The target is the alkaline-shock protein of an unclassified Candidatus Epulonipiscium.

Target sequence: MQRIANEQGDIEINEDVIASICGICAGECYGIVGMASRNVKDGIVKLLLRDNVTKGIAVKPNGDHIDIDFHIIVEYGTKISAVTDNLMHTIRYKLKEMLDLKVGTIKIFVEGVRVSY

Starting minibinder: SGLSKKQLAFLALLWQEIEGGPLFPKLKKALRKVLRKLVAGEAEDPEEDFKELFEILKAEAKENKRKGKFKSKEEEEEADEIIEQMEKLLKEN

A model of the two together, with the target as the first chain:
Amino acid sequence: MQRIANEQGDIEINEDVIASICGICAGECYGIVGMASRNVKDGIVKLLLRDNVTKGIAVKPNGDHIDIDFHIIVEYGTKISAVTDNLMHTIRYKLKEMLDLKVGTIKIFVEGVRVSY
Amino acid sequence: SGLSKKQLAFLALLWQEIEGGPLFPKLKKALRKVLRKLVAGEAEDPEEDFKELFEILKAEAKENKRKGKFKSKEEEEEADEIIEQMEKLLKEN
């Protein structure tokens, strides 16, 4: 656990929980390897088969907010800047809506491109 | 002890499946509270929290079936699949 500052003082945060949520959200973003199925049944099955949803994700406390590093592989034929912009927007929105967390810097490291076949 | 990685991933997925829809307002409210407790390290009994969410899901799904709130048979079947998968995760310790 690590700490962030807020209006009520320091709060311990569980980075593994946040990283797991980020991994699920990123996995459902278009253009990222491991994109979730549109069918709920297929999406749940694919998710439960993944060994490590937090791979390539680092959550770091920074004052009253968190910073997040993503290491991703993108689908061949996608526009990388569109994929990364969508990921950042999705993560900020989801963490605010779900957890009421302030997200500071999101760094995205595109480490590869995967051919679909 | 705490939730497994699979159980936590399921809760995040469940949130994404229900957050934009009108069918599970009680589950959504309860799920948000549990997720916030887990992030803050304030969950004293995460396994009981997971079980309570499962009971809320089942109750709201049953009420939605009784009131005819599912728009299609496919939507109802998706809810049934979510319930089945959550039950499996409860039984895995």
């Amino acid at each position: 656990m690590q700490r962030i500052a807020n209006e009520q003082g320091d709060i311990e945060i569980n980075e593994d929980v946040i990283a797991s949520i980020c991994g699920i959200c990123a996995g459902e973003c278009y253009g990222i390897v491991g994109m979730a199925s549109r069918n709920v049944k297929d999406g749940i099955v694919k998710l439960l088969l993944r060994d490590n949803v937090t791979k390539g994700i680092a959550v770091k406390p920074n004052g009253d907010h968190i910073d997040i590093d993503f290491h991703i592989i993108v689908e061949y034929g996608t526009k990388i800047s569109a994929v990364t912009d969508n990921l950042m927007h999705t993560i900020r929105y989801k963490l605010k809506e779900m957890l009421d967390l302030k997200v500071g810097t999101i760094k995205i490291f595109v480490e590869g491109v995967r051919v679909s076949y | 002890s705490g939730l497994s990685k699979k159980q936590l991933a399921f809760l995040a997925l469940l949130w994404q499946e229900i957050e934009g829809g009108p069918l599970f307002p009680k589950l959504k409210k309860a799920l948000r509270k549990v997720l916030r407790k887990l992030v803050a390290g304030e969950a004293e009994d995460p396994e009981e929290d997971f079980k309570e969410l499962f009971e809320i899901l089942k109750a709201e799904a049953k009420e939605n079936k009784r009131k005819g709130k599912f728009k299609s048979k496919e939507e109802e079947e998706e809810a049934d699949e979510i319930i089945e998968q959550m039950e499996k995760l409860l039984k895995e310790n």

Every structure and binding outcome here comes from computation, not experiment.

## Trial 1: L13N and E17I

Per the model, L13N with E17I probably lowers affinity, and both are dropped. In the parent, binder L13 rests against target I44 and L47, while binder E17 sits near the like-charged target E28. The variant has no reliable placement. Putting a polar amide on a hydrophobic patch may cost more than removing the repulsion gains.

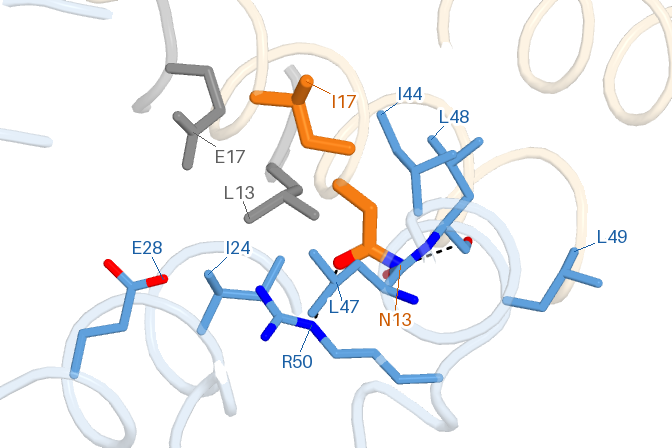
L13N and E17I near target E28, I44 and L47, with old side chains gray, new ones orange and target residues blue. These views use one predicted model apiece and draw its polar contacts as dashes; a bond that most other predictions lack is treated as absent in the text.

## Trial 2: R32K and R36K

The predicted verdict on R32K with R36K is improved binding, and both enter the parent. On binder helix 2, R32 only grazes the target, and R36 hydrogen-bonds to the backbone of target M98. That bond goes, but both lysines form salt bridges with target D100, and K32 also bonds to the backbone of target E97. The new charge pairing plausibly explains the gain.

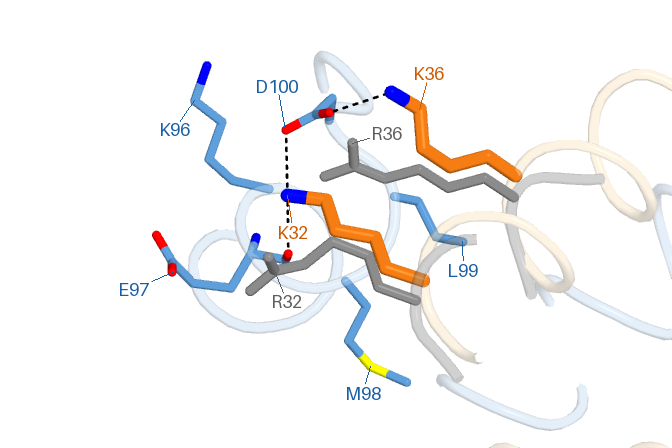
R32K and R36K beside target E97, M98, L99 and D100.

## Trial 3: L8F

Against the target, L8F makes for a far worse predicted binder, so the parent stands. Binder L8, on helix 1, touches target V17; with phenylalanine, the model cannot settle on a complex. The rigid ring may be too bulky here.

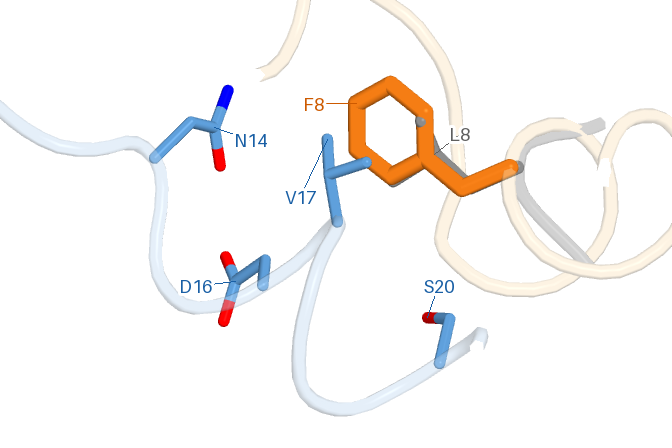
L8F near target N14, D16, V17 and S20.

## Trial 4: E17D and V39H

For E17D with V39H, the computed consequence for complex formation is a large loss, and neither is kept. Binder E17 touches target V40. Binder V39 nestles among target V17, I18 and L99, its backbone bonding to target N14. No dependable pose emerges, possibly because the larger, polar histidine fits that hydrophobic site poorly, though E17D may contribute.

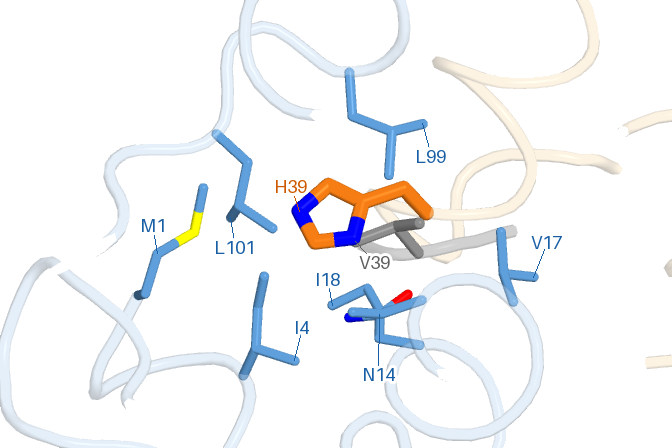
V39H among target N14, V17, I18 and L99.

## Trial 5: L8V and Q85M

With L8V and Q85M, the modelled grip is tighter than before, and both carry forward. Binder V8 keeps leucine's contact with target V17. On helix 4, Q85 touches target I44, whereas M85 reaches target L48 as well. Binder A9 and F10 gain contacts with target I24 and L47, respectively. Methionine likely suits the hydrophobic surface, and the smaller valine may let helix 1 settle closer.

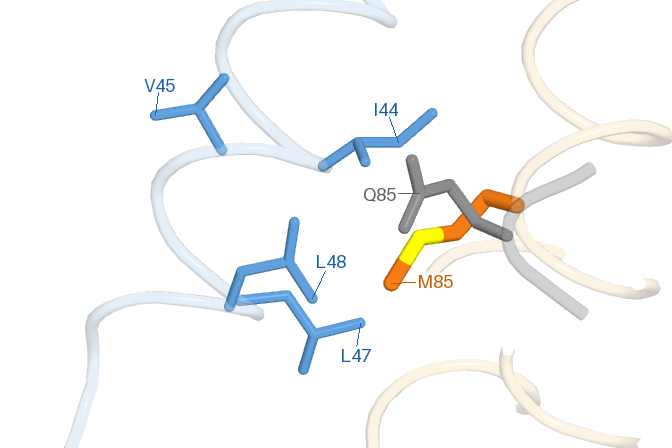
Q85M beside target I44, V45, L47 and L48.

## Trial 6: F10I and G41N

F10I with G41N moves predicted affinity up, giving a new parent. Binder I10 preserves phenylalanine's contact with target L47. In a binder loop, G41 merely brushes target E12, while N41 meets target M1 and hydrogen-bonds to target N14. Binder E81 also gains a salt bridge with target K41. The added amide is a plausible contributor, but neither edit is tested alone.

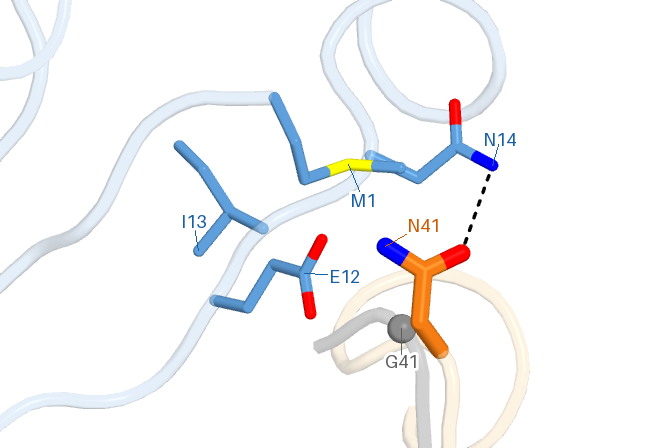
G41N near target M1, E12, I13 and N14.

## Trial 7: A9L and A40G

Per the model, A9L with A40G probably lowers affinity sharply, and the pair is rejected. Binder A9 lies against target I24, L47 and V53; leucine exchanges L47 for S20, and neighboring binder K5, V8 and I10 lose contacts. The extra bulk may push helix 1 outward. Binder position 40 scarcely reaches the target either way, though glycine could weaken helix 2.

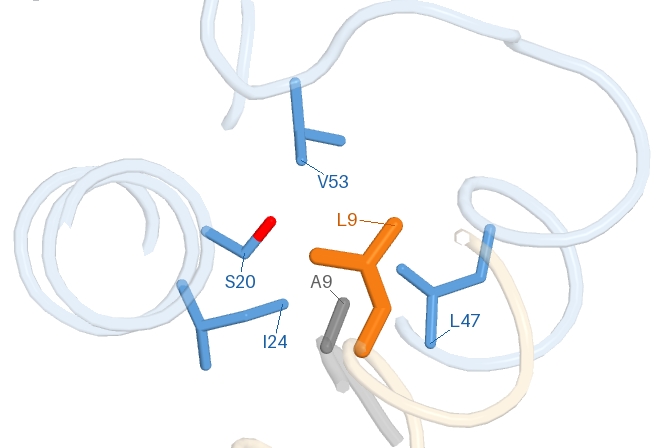
A9L among target S20, I24, L47 and V53.

## Trial 8: A9L and W15Y

The computed verdict on A9L with W15Y is greatly reduced binding, leaving the parent in place. Binder L9 touches target S20 and V53 but gives up I24 and L47. At binder position 15, tyrosine retains target M98 and loses E97. Two large losses sharing A9L suggest that position 9 needs a small residue, without isolating the cause.

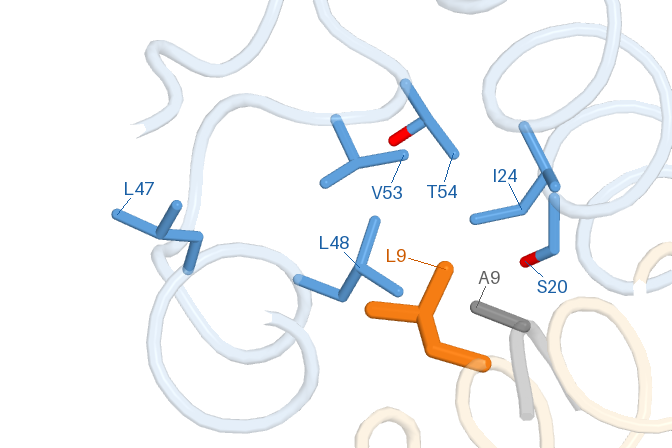
A9L with target S20, I24, L47, L48, V53 and T54.

## Trial 9: E19L and E78N

Against the target, E19L with E78N makes for a worse predicted binder, and both are discarded. Binder E19 forms a salt bridge with target K94 despite lying near target E28; leucine finds no lasting partner. Binder N78 makes fuller contact with target V40 than glutamate does, apparently too little to offset the lost bridge.

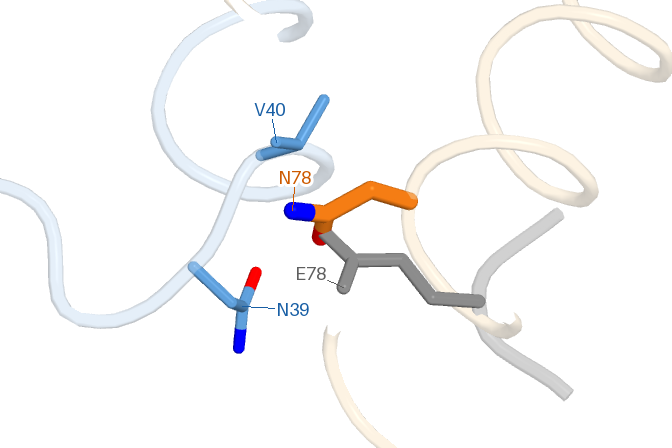
E78N beside target N39 and V40.

## Trial 10: K6L and L38T

K6L with L38T makes essentially no predicted difference to complex formation, so the parent stays. Binder L6 still touches target L47 and replaces lysine's hydrogen bond to the target L48 backbone with packing, perhaps an even trade. Binder T38 meets target V17 as leucine does.

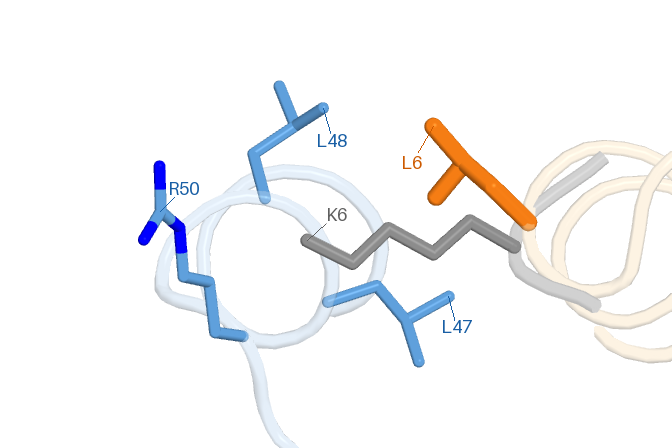
K6L near target L47, L48 and R50.

## Trial 11: Q16L

The Q16L variant's predicted grip is tighter than before, and it becomes the parent. Binder Q16, on helix 1, only skims target I24, C25, E28 and K94. Leucine settles against target I32, and the pose shifts. Binder S1 now bonds through its backbone to target N14, binder L3 takes over target V17 from binder V8, and binder K5 reaches target L49. The gain may reflect this reseating as well as the new hydrophobic contact.

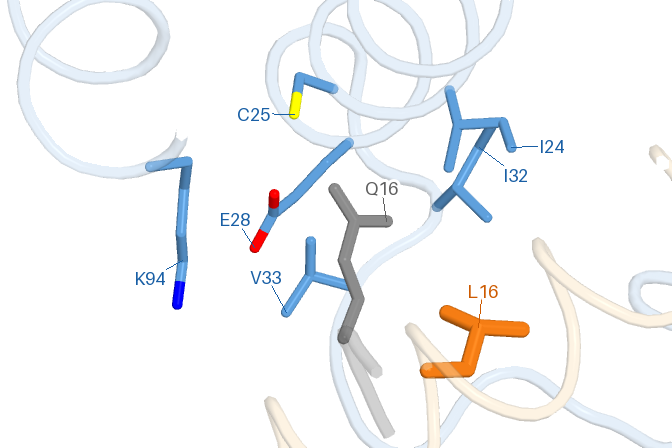
Q16L near target I24, C25, E28, I32 and K94.

## Trial 12: K5Q and K36L

K5Q with K36L sends predicted affinity far down, and neither is retained. Binder K5 lies along target L49 and R50, bonding to the R50 backbone; glutamine bonds instead to target N52, V53 and T54. Binder L36 keeps target L99 but cannot reproduce lysine's salt bridge with target D100. The binder moves, losing its S1 bond to target N14 and its L3 contact with target V17. Both the missing charge pair and the movement may matter.

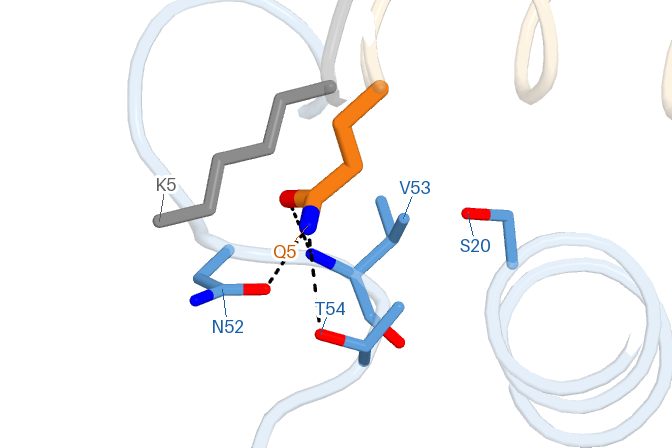
K5Q near target N52, V53 and T54, with the old binder superimposed on the new pose.

## Trial 13: A9E and L16Q

Per the model, A9E with L16Q probably lowers affinity, so the parent holds. Binder A9 touches target L49, whereas E9 lies against target S20, I24, L47 and V53 in a shifted pose. Restoring binder Q16 trades target I32 for C25 and E28. The reversal alone could explain the loss, though a carboxylate also seems ill suited to such nonpolar neighbors.

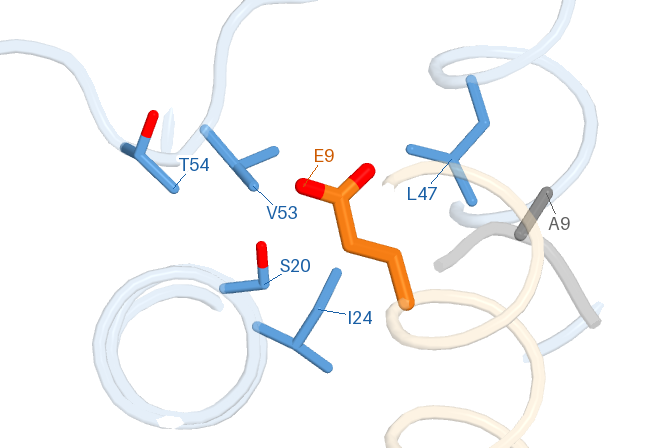
A9E among target S20, I24, L47 and V53, with the old binder overlaid on the new pose.

## Trial 14: E17R

The predicted verdict on E17R is reduced binding, and the edit is dropped. Binder E17 has no stable partner in this parent, while arginine forms a salt bridge with target E28. However, the pose changes, and binder S1, L3 and K5 lose their respective contacts with target N14, V17 and L49. The bridge seems to be worth less than the arrangement it displaces.

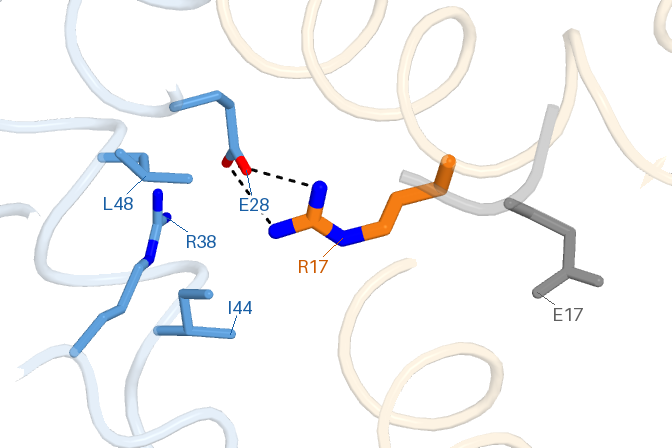
E17R near target E28, R38, I44 and L48.

## Trial 15: V39N and E74V

Against the target, V39N with E74V makes for a far worse modelled binder, and both are rejected. Binder V39 fits among target I13, I18 and L99 and pairs backbones with target N14; binder E74 touches target M35. The variant cannot be placed reliably. As with histidine, a polar side chain at position 39 is the likely problem, although each comes with a second edit.

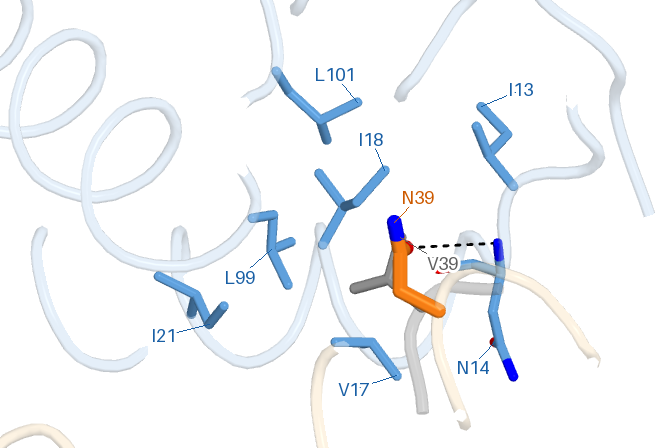
V39N among target I13, N14, I18 and L99.

## Trial 16: V8I and K28M

For V8I with K28M, the expected consequence for complex formation is a loss, and the parent remains. Binder I8 keeps valine's contacts with target I24, L48 and V53 and adds S20. Binder M28 touches target M98 but forfeits lysine's salt bridge with target E97, and binder W15 loses its hydrogen bond to target E28. The lost polar pairings, or crowding at position 8, may outweigh the added packing.

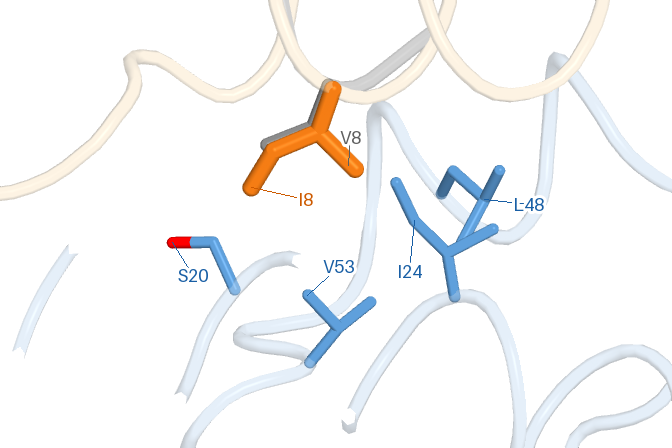
V8I among target S20, I24, L48 and V53.

## The final design

The best design comes from trial 11 and is predicted to bind far better than the start. It carries L8V, F10I, Q16L, R32K, R36K, G41N and Q85M.

Final sequence: SGLSKKQVAILALLWLEIEGGPLFPKLKKALKKVLKKLVANEAEDPEEDFKELFEILKAEAKENKRKGKFKSKEEEEEADEIIEMMEKLLKEN

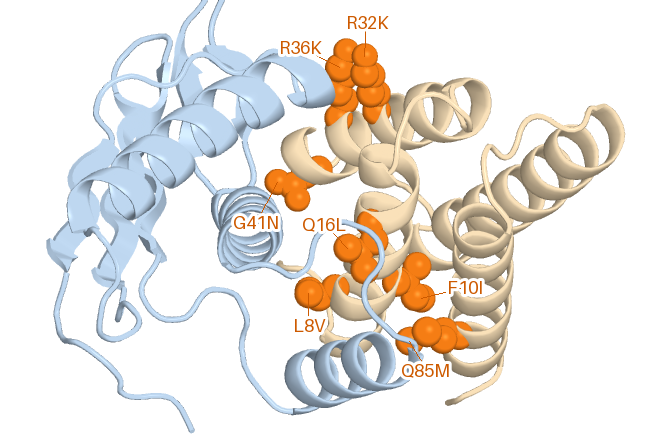
The final complex, with the target pale blue, the binder pale orange and side chains that differ from the start as orange spheres.

## What this target wants

On binder helix 1, the predictions favor compact nonpolar residues at positions 8 and 9, facing target I24, L48, L49 and V53. Leucine at 16, against target I32, is the only gain traced to a single edit. Binder W15 spans target I21, I24 and M98. Helix 2 appears to need a small hydrophobic residue at 39, by target I13, I18 and L99, while on helix 4 methionine at 85 lies along target R38, K41, D42 and V45.

Around this core, the favored design pairs binder E19, K28, K36 and E81 with target K94, E97, D100 and K41, respectively. Binder N41 and the backbones of S1 and V39 hydrogen-bond to target N14.

Mostly on the evidence of paired edits, the predictions argue against bulk at binder positions 8 and 9, polar residues at 13 and 39, and exchanging salt bridges for hydrophobic side chains. They also disfavor edits that pull binder S1 and L3 away from target N14 and V17, even when a new salt bridge forms.